Side-chain changes in a minibinder against 7-cyano-7-deazaguanine synthase

The target was 7-cyano-7-deazaguanine synthase from Halobacteria: MPESVLLLSGGLDSATLAYTHRPDLTVTVDYGQCCADAEIQASAQIADQLNLEHEVIEVDCENLGAGTMAGQQETDLGDAPEWWPYRNQLVVTLVAMKVVRRGADRLLVGAVADDQSHADGEAEFFELMDSLLSFQEGDLGVVAPAIDRTTEEFVCEVNPPESLLGWTHSCTASNTACGECRSCKKRQRVLTRVY

The starting design was an 83-residue minibinder: MSKEKLEKALEVFEKALENVTPENVDGLMKAFEEYGLFSVLELVDLQQILQDYARDPEAVSEEKVKETLERIIEVLKELIEEA

Co-folded model of the target and the binder:
């Protein structure tokens, strides 16, 4: 029975969180985002290297206007699913639905201080989500343990093996890293500064 | 980074260039850690291409992988000269 569950998205933050917290279960969500295959594969590799359980939720939300996958090339507004309304609310809820009956008591998310360009990445958002979940049956909560640190600060503090972080996928534009988007540049910057 | 460490890395990447397969390229990820190559900005970019190929060899052409390995080898040789 998993007591702690981590939302594993294949990026630096969630991989670092998985390394330091060693959750009982990791979960990746494919909600129709264009980079879903890369997120799943990166997450599976990270979980395998850490010997963590890994499960995937697949829910096709393309028809709900979360059209990053449906041709959002012209409007990948910074980070690719950022025009995807209610993204973190959706993802947290889907994972909660999967794990609440299995006795999980907390969901860990890899939100950080320097990646709060949307409201659903802010500390206050996760406090509200925690209140909403804990209000409901099952005593499930959500926490963002690294919310007060930048990605660079968090990675430097935890210092995971380079080979673990080498498997991460940060690109939000496609399943192959474009090397030019904000997320790709952040990955480059963090890795070169810490290691 | 020691010259000896860089020379060992060079041999590993030169060998991988001789037989480009997803398995051989996958094995290079440990080399980035072992030889501290993430400390070199250009190699971080190049490593990402290798990771993409190893994960899905149909998404990245073998030609692109060979170009990437050749560039890594060039960078390693430059670092060796400077060491």
């Amino acid at each position: 029975m998993p007591e702690s569950v981590l939302l594993l998205s294949g990026g630096l933050d969630s991989a670092t969180l998985a390394y330091t917290h060693r959750p009982d279960l990791t979960v990746t969500v494919d909600y129709g985002q264009c980079c879903a295959d890369a997120e799943i594969q990166a997450s599976a590799q990270i979980a395998d290297q850490l010997n963590l359980e890994h499960e995937v939720i697949e829910v096709d939300c393309e028809n709900l206007g979360a059209g990053t996958m449906a041709g959002q090339q012209e409007t990948d507004l910074g980070d690719a699913p950022e025009w995807w309304p209610y993204r973190n609310q959706l993802v947290v809820t889907l994972v909660a639905m999967k794990v609440v009956r299995r006795g999980a008591d907390r969901l860990l998310v890899g939100a950080v201080a320097d990646d709060q360009s949307h409201a659903d990445g802010e500390a206050e958002f996760f406090e509200l989500m925690d209140s909403l979940l804990s209000f409901q049956e099952g005593d499930l909560g959500v926490v963002a343990p690294a919310i007060d640190r930048t990605t660079e600060e968090f990675v430097c503090e935890v210092n995971p093996p380079e080979s673990l972080l080498g498997w991460t996928h940060s690109c939000t534009a496609s399943n192959t890293a474009c090397g030019e988007c904000r997320s790709c540049k952040k990955r480059q910057r963090v890795l070169t500064r810490v290691y | 980074m020691s010259k000896e460490k860089l020379e060992k890395a060079l041999e590993v990447f030169e060998k991988a260039l001789e037989n480009v397969t997803p398995e051989n390229v996958d094995g290079l990820m440990k080399a980035f850690e072992e030889y501290g190559l993430f400390s070199v900005l250009e190699l971080v970019d190049l490593q990402q291409i290798l990771q993409d190929y190893a994960r899905d060899p149909e998404a990245v052409s073998e030609e692109k992988v060979k170009e990437t390995l050749e560039r890594i080898i060039e960078v390693l040789k430059e670092l060796i000269e400077e060491a």

The site on the target comprised helical stretches around Trp167 and Gln188, loop residues between them such as Thr176 and Ala177, and a helical patch at Gln41. The binder faced it with its second and third helices and the connecting loop. All structures and binding effects described here were computed, not measured. Each mutant was made from, and compared with, the best design up to that point, called the parent.

The first mutant changed glutamate 33 to asparagine in the binder's second helix. Glu33 lay against the target's Glu162 and Ser163, hydrogen bonding to the serine's side chain and backbone. Predicted affinity fell sharply, and no reliable binding pose emerged. Asparagine is shorter and uncharged, and probably could not maintain those bonds.

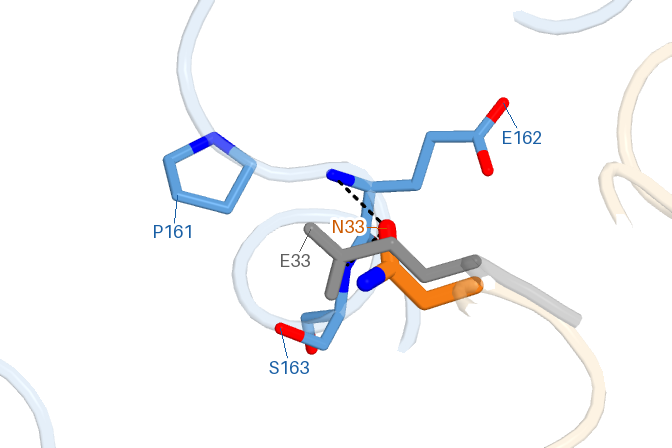
Glutamate 33 to asparagine, with the old side chain in gray, the new one in orange and the target's Pro161, Glu162 and Ser163 in blue. The close-ups each come from a single predicted structure, whose polar contacts are dashed; the description keeps to bonds found in a majority of the models.

The next mutant combined alanine 59 to glutamine with valine 60 to histidine, at loop positions that only grazed the target's Thr176. The result was a large fall in predicted affinity, with the binder's placement uncertain. Such marginal contacts did not explain the loss.

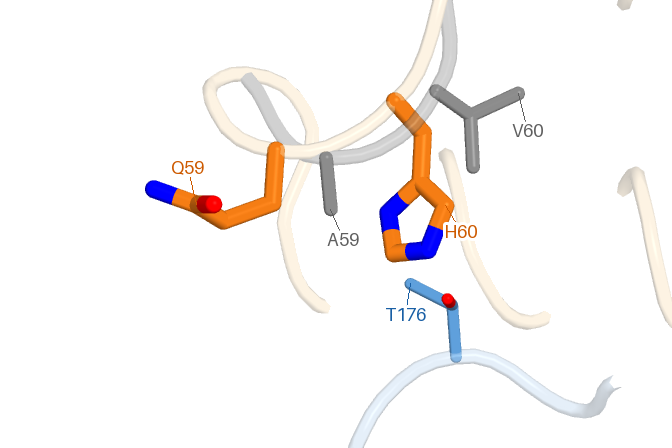
Alanine 59 to glutamine and valine 60 to histidine, superposed on the parent's pose near target Thr176.

Serine 39 to threonine altered a loop residue at the fringe of the target's Thr192 and Tyr195. Predicted affinity dropped steeply, leaving no dependable model of the complex. The contacts offered little explanation, though a branched side chain may have disturbed the loop's shape.

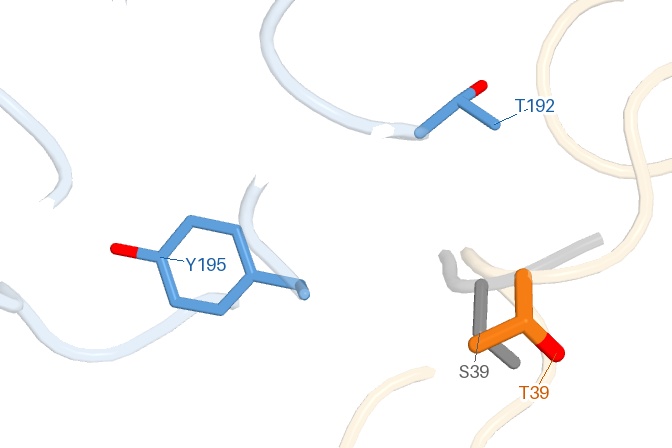
Serine 39 to threonine, beside target Thr192 and Tyr195.

In the same loop, phenylalanine 38 to arginine replaced a ring that rested on the target's Glu162 and Gly166. This mutant fell far below the parent in predicted affinity and could not be placed with confidence. Any attraction to Glu162 apparently failed to make up for the flat, nonpolar ring.

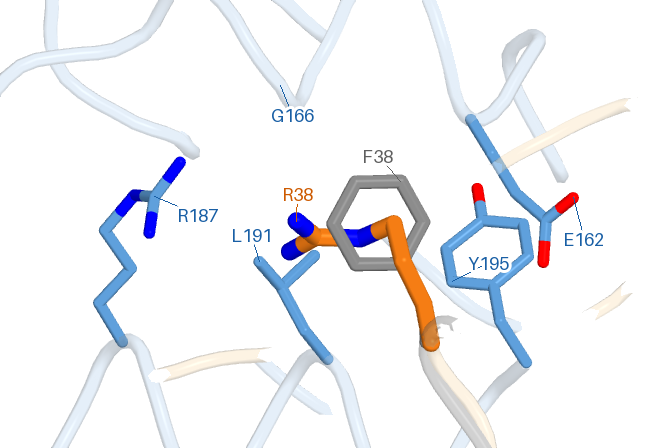
Phenylalanine 38 to arginine, superposed on the parent's pose among target Glu162, Gly166, Arg187, Leu191 and Tyr195.

Phenylalanine 38 to leucine exchanged that same ring over Glu162 and Gly166 for a smaller aliphatic group. Again predicted affinity fell heavily, and the pose was unreliable. Hydrophobicity alone seemed insufficient, which suggested that the ring's size or shape mattered.

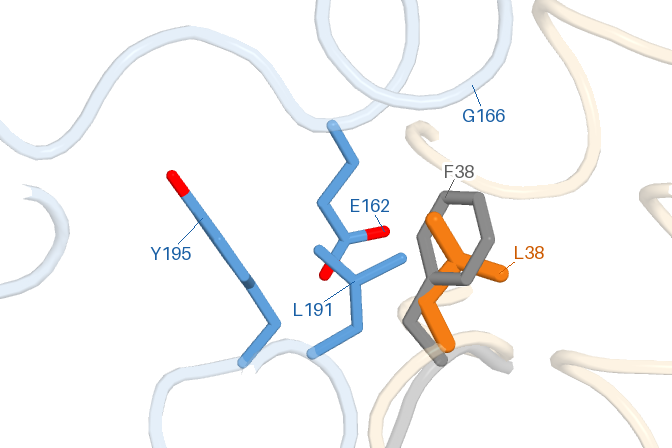
Phenylalanine 38 to leucine, with target Glu162, Gly166, Leu191 and Tyr195.

In the binder's third helix, leucine 41 to alanine shortened a side chain that touched the target's Thr192. Predicted affinity rose, and this mutant became the parent. Ala41 sat against target Gln188, while farther along the helix Arg55 gave up its hydrogen bond to target Gln41, gained one to the backbone of Trp167 and reached Ala42. The smaller residue may have let the helix settle differently.

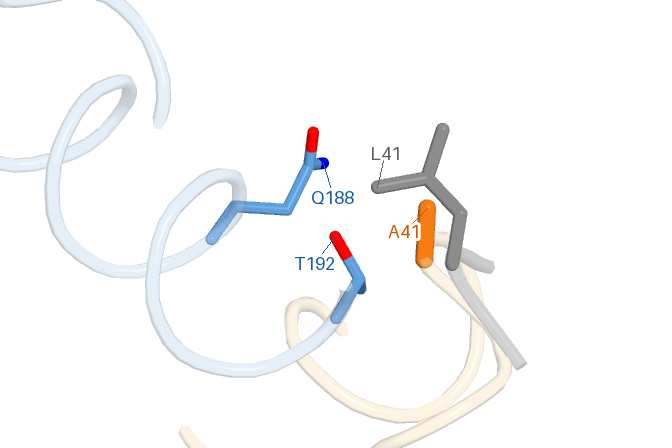
Leucine 41 to alanine, near target Gln188 and Thr192.

Phenylalanine 38 to histidine was made in this new parent, where the ring contacted the target's Glu162, Gly166 and Leu191. A steep fall in predicted affinity followed, without a trustworthy pose. Histidine is aromatic but smaller and more polar, and was presumably a poor partner for Leu191.

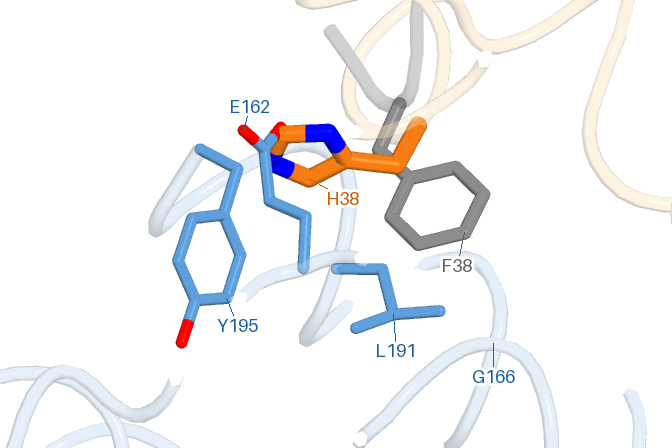
Phenylalanine 38 to histidine, superposed on the parent's pose with target Glu162, Gly166, Leu191 and Tyr195.

Glutamine 47 to tryptophan replaced a third-helix residue that hydrogen bonded to the target's Arg187 and the backbone of Gly166. Predicted affinity fell a long way, and the binding mode became uncertain. The slender amide had bridged two target helices, a role that a bulky indole was unlikely to fill.

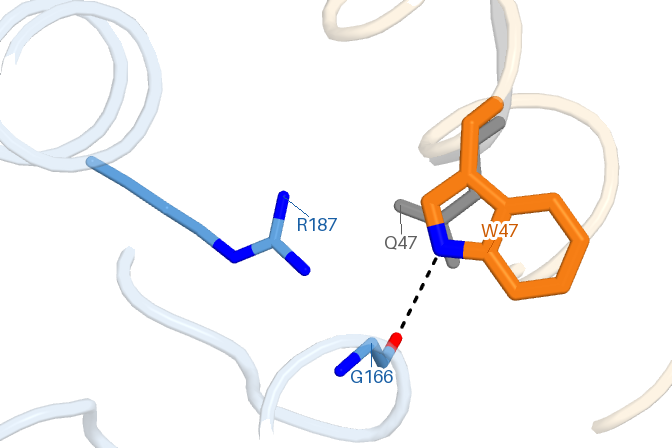
Glutamine 47 to tryptophan, with target Gly166 and Arg187.

Glutamine 51 to alanine and aspartate 52 to asparagine came together in the third helix. Gln51 touched the target's Trp167 and bonded to the backbone of Thr168, while Asp52 touched target Thr176 and bonded to the backbone of Ala177. Predicted affinity rose sharply, and both mutations were carried forward. The new residues kept the packing but lost those hydrogen bonds, and the binder's Ala54 now met Trp167. Trimming position 51 may have allowed a closer fit against the tryptophan, although this mutant did not separate the two effects.

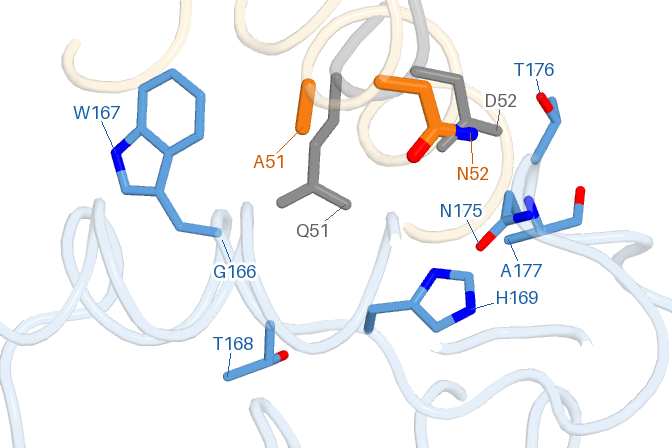
Glutamine 51 to alanine and aspartate 52 to asparagine, near target Trp167, Thr168, Thr176 and Ala177.

Another mutant paired alanine 41 to leucine with arginine 55 to leucine. Ala41 touched target Gln188, and Arg55 lay against target Gln41, Ala42 and Trp167, bonding to the tryptophan's backbone. Predicted affinity hardly moved, and the parent was kept. Leu41 contacted target Gln188 and Thr192, and Leu55 contacted target Gln41, Gln45 and Trp167 without the hydrogen bond. A new bond from the binder's Gln48 to the backbone of target Thr168 may have offset any losses.

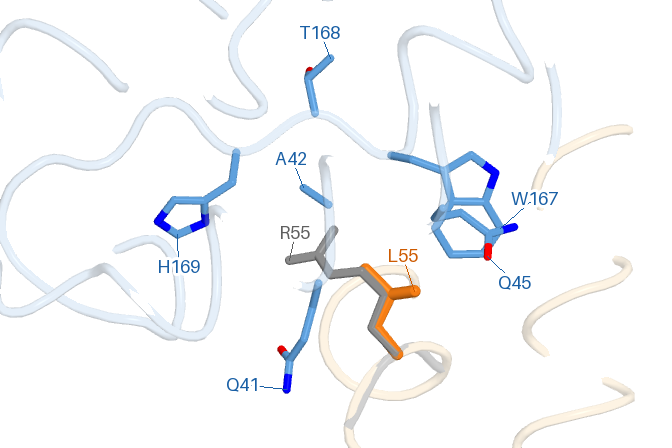
Arginine 55 to leucine, with target Gln41, Ala42, Gln45 and Trp167.

Valine 44 to leucine and alanine 54 to glutamate enlarged two third-helix residues, the first lying on the target's Gln188 and Leu191 and the second on Trp167. Together they brought a large fall in predicted affinity. Both kept their partners, Leu44 added target Thr192, and binder Gln48 bonded to the Thr168 backbone, but binder Asp45 no longer packed against Gln188. Extra bulk at either position, or a charge beside the tryptophan, could have been responsible.

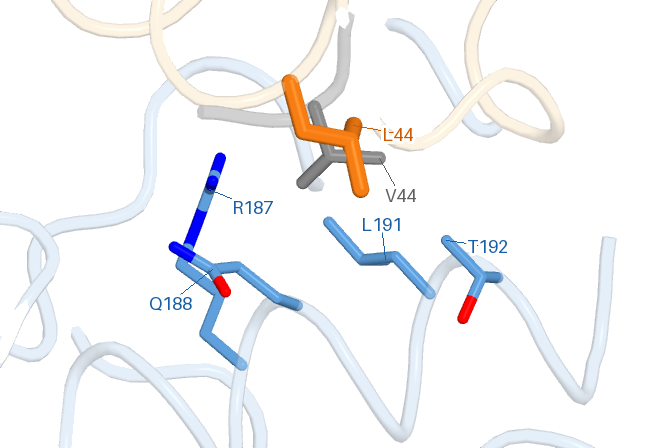
Valine 44 to leucine, among target Arg187, Gln188, Leu191 and Thr192.

Glutamate 33 to tyrosine was combined with phenylalanine 38 to tryptophan. Glu33 bonded to target Ser163 while sitting near the like charge of Glu162, and Phe38 covered target Glu162, Gly166 and Leu191. Predicted affinity fell greatly. Trp38 extended to target Leu165 and Tyr195, but Tyr33 made no hydrogen bonds to Ser163. The binder's Val44, Asp45 and Asn52 also lost packing contacts, though Asn52 gained a bond to the backbone of target Asn175. The larger rings may have displaced the binder enough to outweigh any relief of charge repulsion.

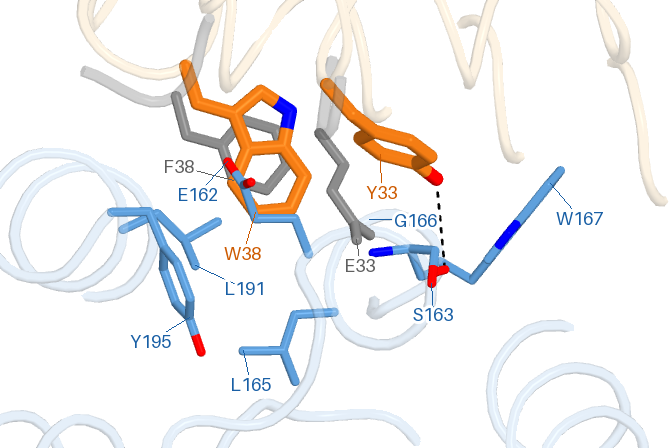
Glutamate 33 to tyrosine and phenylalanine 38 to tryptophan, with target Glu162, Ser163, Leu165, Leu191 and Tyr195.

Next came glutamine 48 to serine with alanine 51 to glutamate. Gln48 touched the target's Ala177 and hydrogen bonded to Arg187, while Ala51 faced Trp167. The fall in predicted affinity was severe, and no convincing pose remained. Serine was probably too short to reach Arg187, and glutamate may have been unwelcome against the indole; either could have caused the loss.

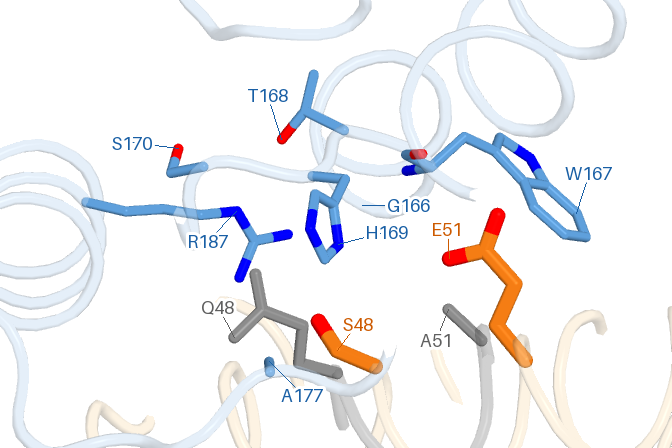
Glutamine 48 to serine and alanine 51 to glutamate, near target Trp167, Thr168, Ala177 and Arg187.

Aspartate 26 to serine, in the second helix, accompanied asparagine 52 to aspartate. The old residues touched the target's Trp167 and Thr176, respectively. Predicted affinity rose, making this mutant the parent. Ser26 stayed on Trp167, and Asp52 recovered its bond to the backbone of target Ala177. Elsewhere, binder Glu33 reached target Pro161 and Phe38 lost contact with Gly166. The gain could have come from the restored bond, the removal of a charge beside the tryptophan, or both.

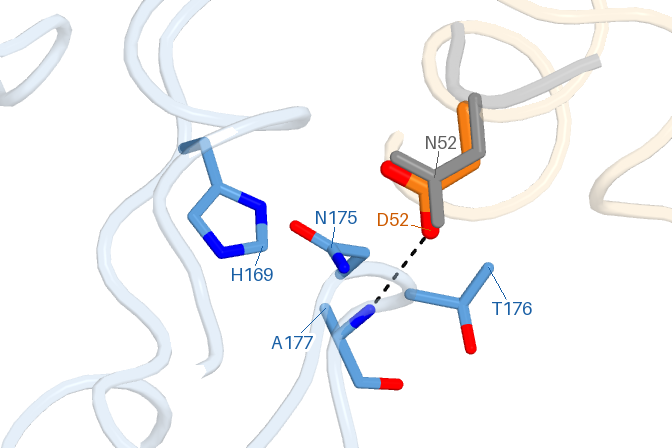
Asparagine 52 to aspartate, with target His169, Asn175, Thr176 and Ala177.

Methionine 29 to arginine was tried with glycine 36 to asparagine. Met29, in the second helix, leaned on target Trp167, while Gly36 in the loop just brushed Glu162. Predicted affinity was essentially unchanged, so neither mutation was retained. Arg29 lay along target Ser163, Gly166 and Trp167 and bonded to Gln49 and the Ser163 backbone; Asn36 remained peripheral. The cost of taking arginine out of water may have cancelled the benefit of its bonds.

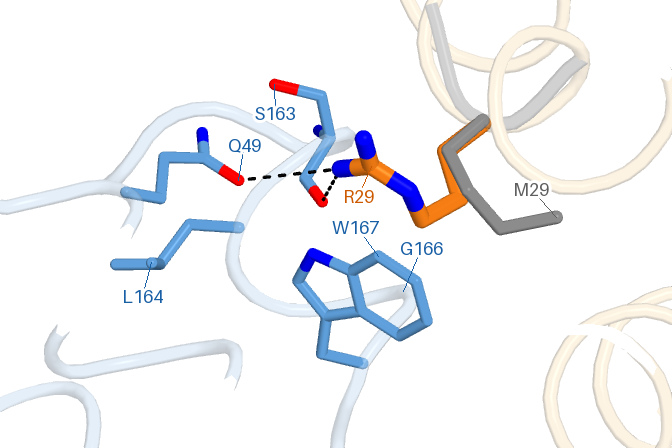
Methionine 29 to arginine, with target Gln49, Ser163, Gly166 and Trp167.

Aspartate 45 to tyrosine changed a third-helix residue that touched and hydrogen bonded to the target's Gln188. Predicted affinity held roughly level, and the parent stayed. Tyr45 rested on target Gly179 instead, suggesting that the bond was dispensable or that the new packing compensated.

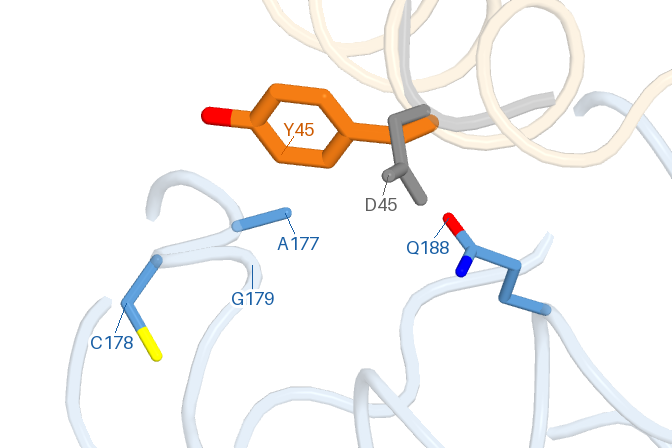
Aspartate 45 to tyrosine, near target Ala177, Cys178, Gly179 and Gln188.

Valine 44 to threonine was paired with valine 60 to phenylalanine. Val44 sat on target Gln188 and Leu191, and Val60 skimmed Thr176. Predicted affinity fell. Thr44 kept the same neighbours and Phe60 packed against Thr176. Binder Phe38 regained target Gly166 and bonded through its backbone to Thr192, but Gln48 lost its bond to target Arg187. That loss or a hydroxyl beside Leu191 may have been costly, though position 60 could also have contributed.

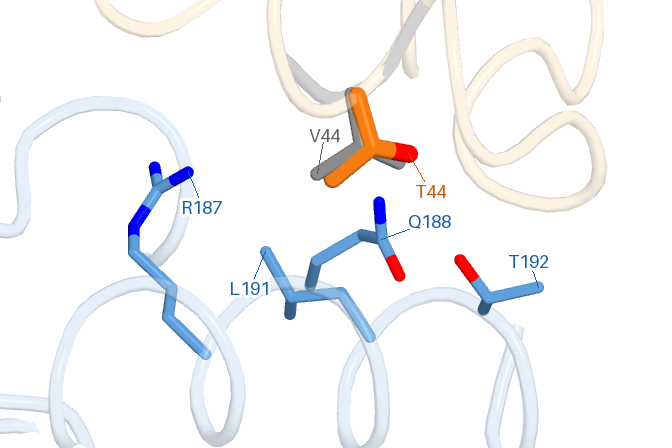
Valine 44 to threonine, among target Arg187, Gln188, Leu191 and Thr192.

Methionine 29 to tyrosine and arginine 55 to leucine both altered neighbours of target Trp167, with Arg55 also touching target Gln41 and Ala42. Predicted affinity fell below the parent's. Tyr29 contacted target Ser163 and Trp167, while Leu55 exchanged Ala42 for target Gln45 and lost the bond to the Trp167 backbone. Since Leu55 had been tolerated in an earlier pairing, it could not clearly be blamed.

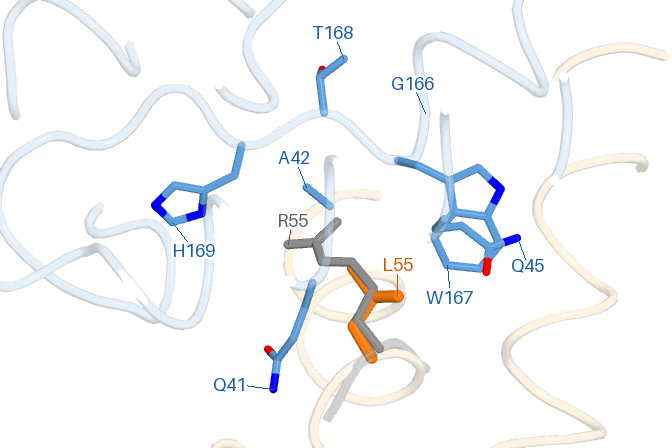
Arginine 55 to leucine, beside target Gln41, Ala42, Gln45, Gly166 and Trp167.

The best design carried aspartate 26 to serine, leucine 41 to alanine and glutamine 51 to alanine, with position 52 back at aspartate. Its interface was confidently modelled, and its predicted affinity was far above that of the start.

Its sequence was: MSKEKLEKALEVFEKALENVTPENVSGLMKAFEEYGLFSVAELVDLQQILADYARDPEAVSEEKVKETLERIIEVLKELIEEA

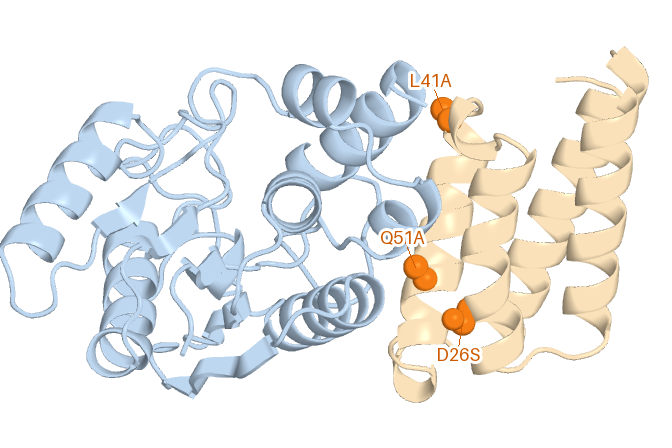
The final complex, with the target in pale blue, the binder in pale orange and the side chains that differ from the start as orange spheres.

Overall, the predictions favored a binder with phenylalanine at 38 against the target's Glu162 and Leu191, glutamate at 33 bonding to Ser163, and glutamine at 47 bridging Gly166 and Arg187. They also preferred small residues, with serine at 39 and alanine at 41. Paired mutations gave less direct support to Ser26, Ala51 and Ala54 around target Trp167, a compact nonpolar Val44 on Leu191, and Gln48 and Asp52 as hydrogen-bond partners for Arg187 and the Ala177 backbone. Binder positions 29, 45 and 55 accepted some substitutions without predicted gain. The models argued against replacing the ring at 38, disrupting the bonds at 33 and 47, enlarging the loop residues at 59 and 60 together, and, more tentatively, placing acidic side chains against Trp167.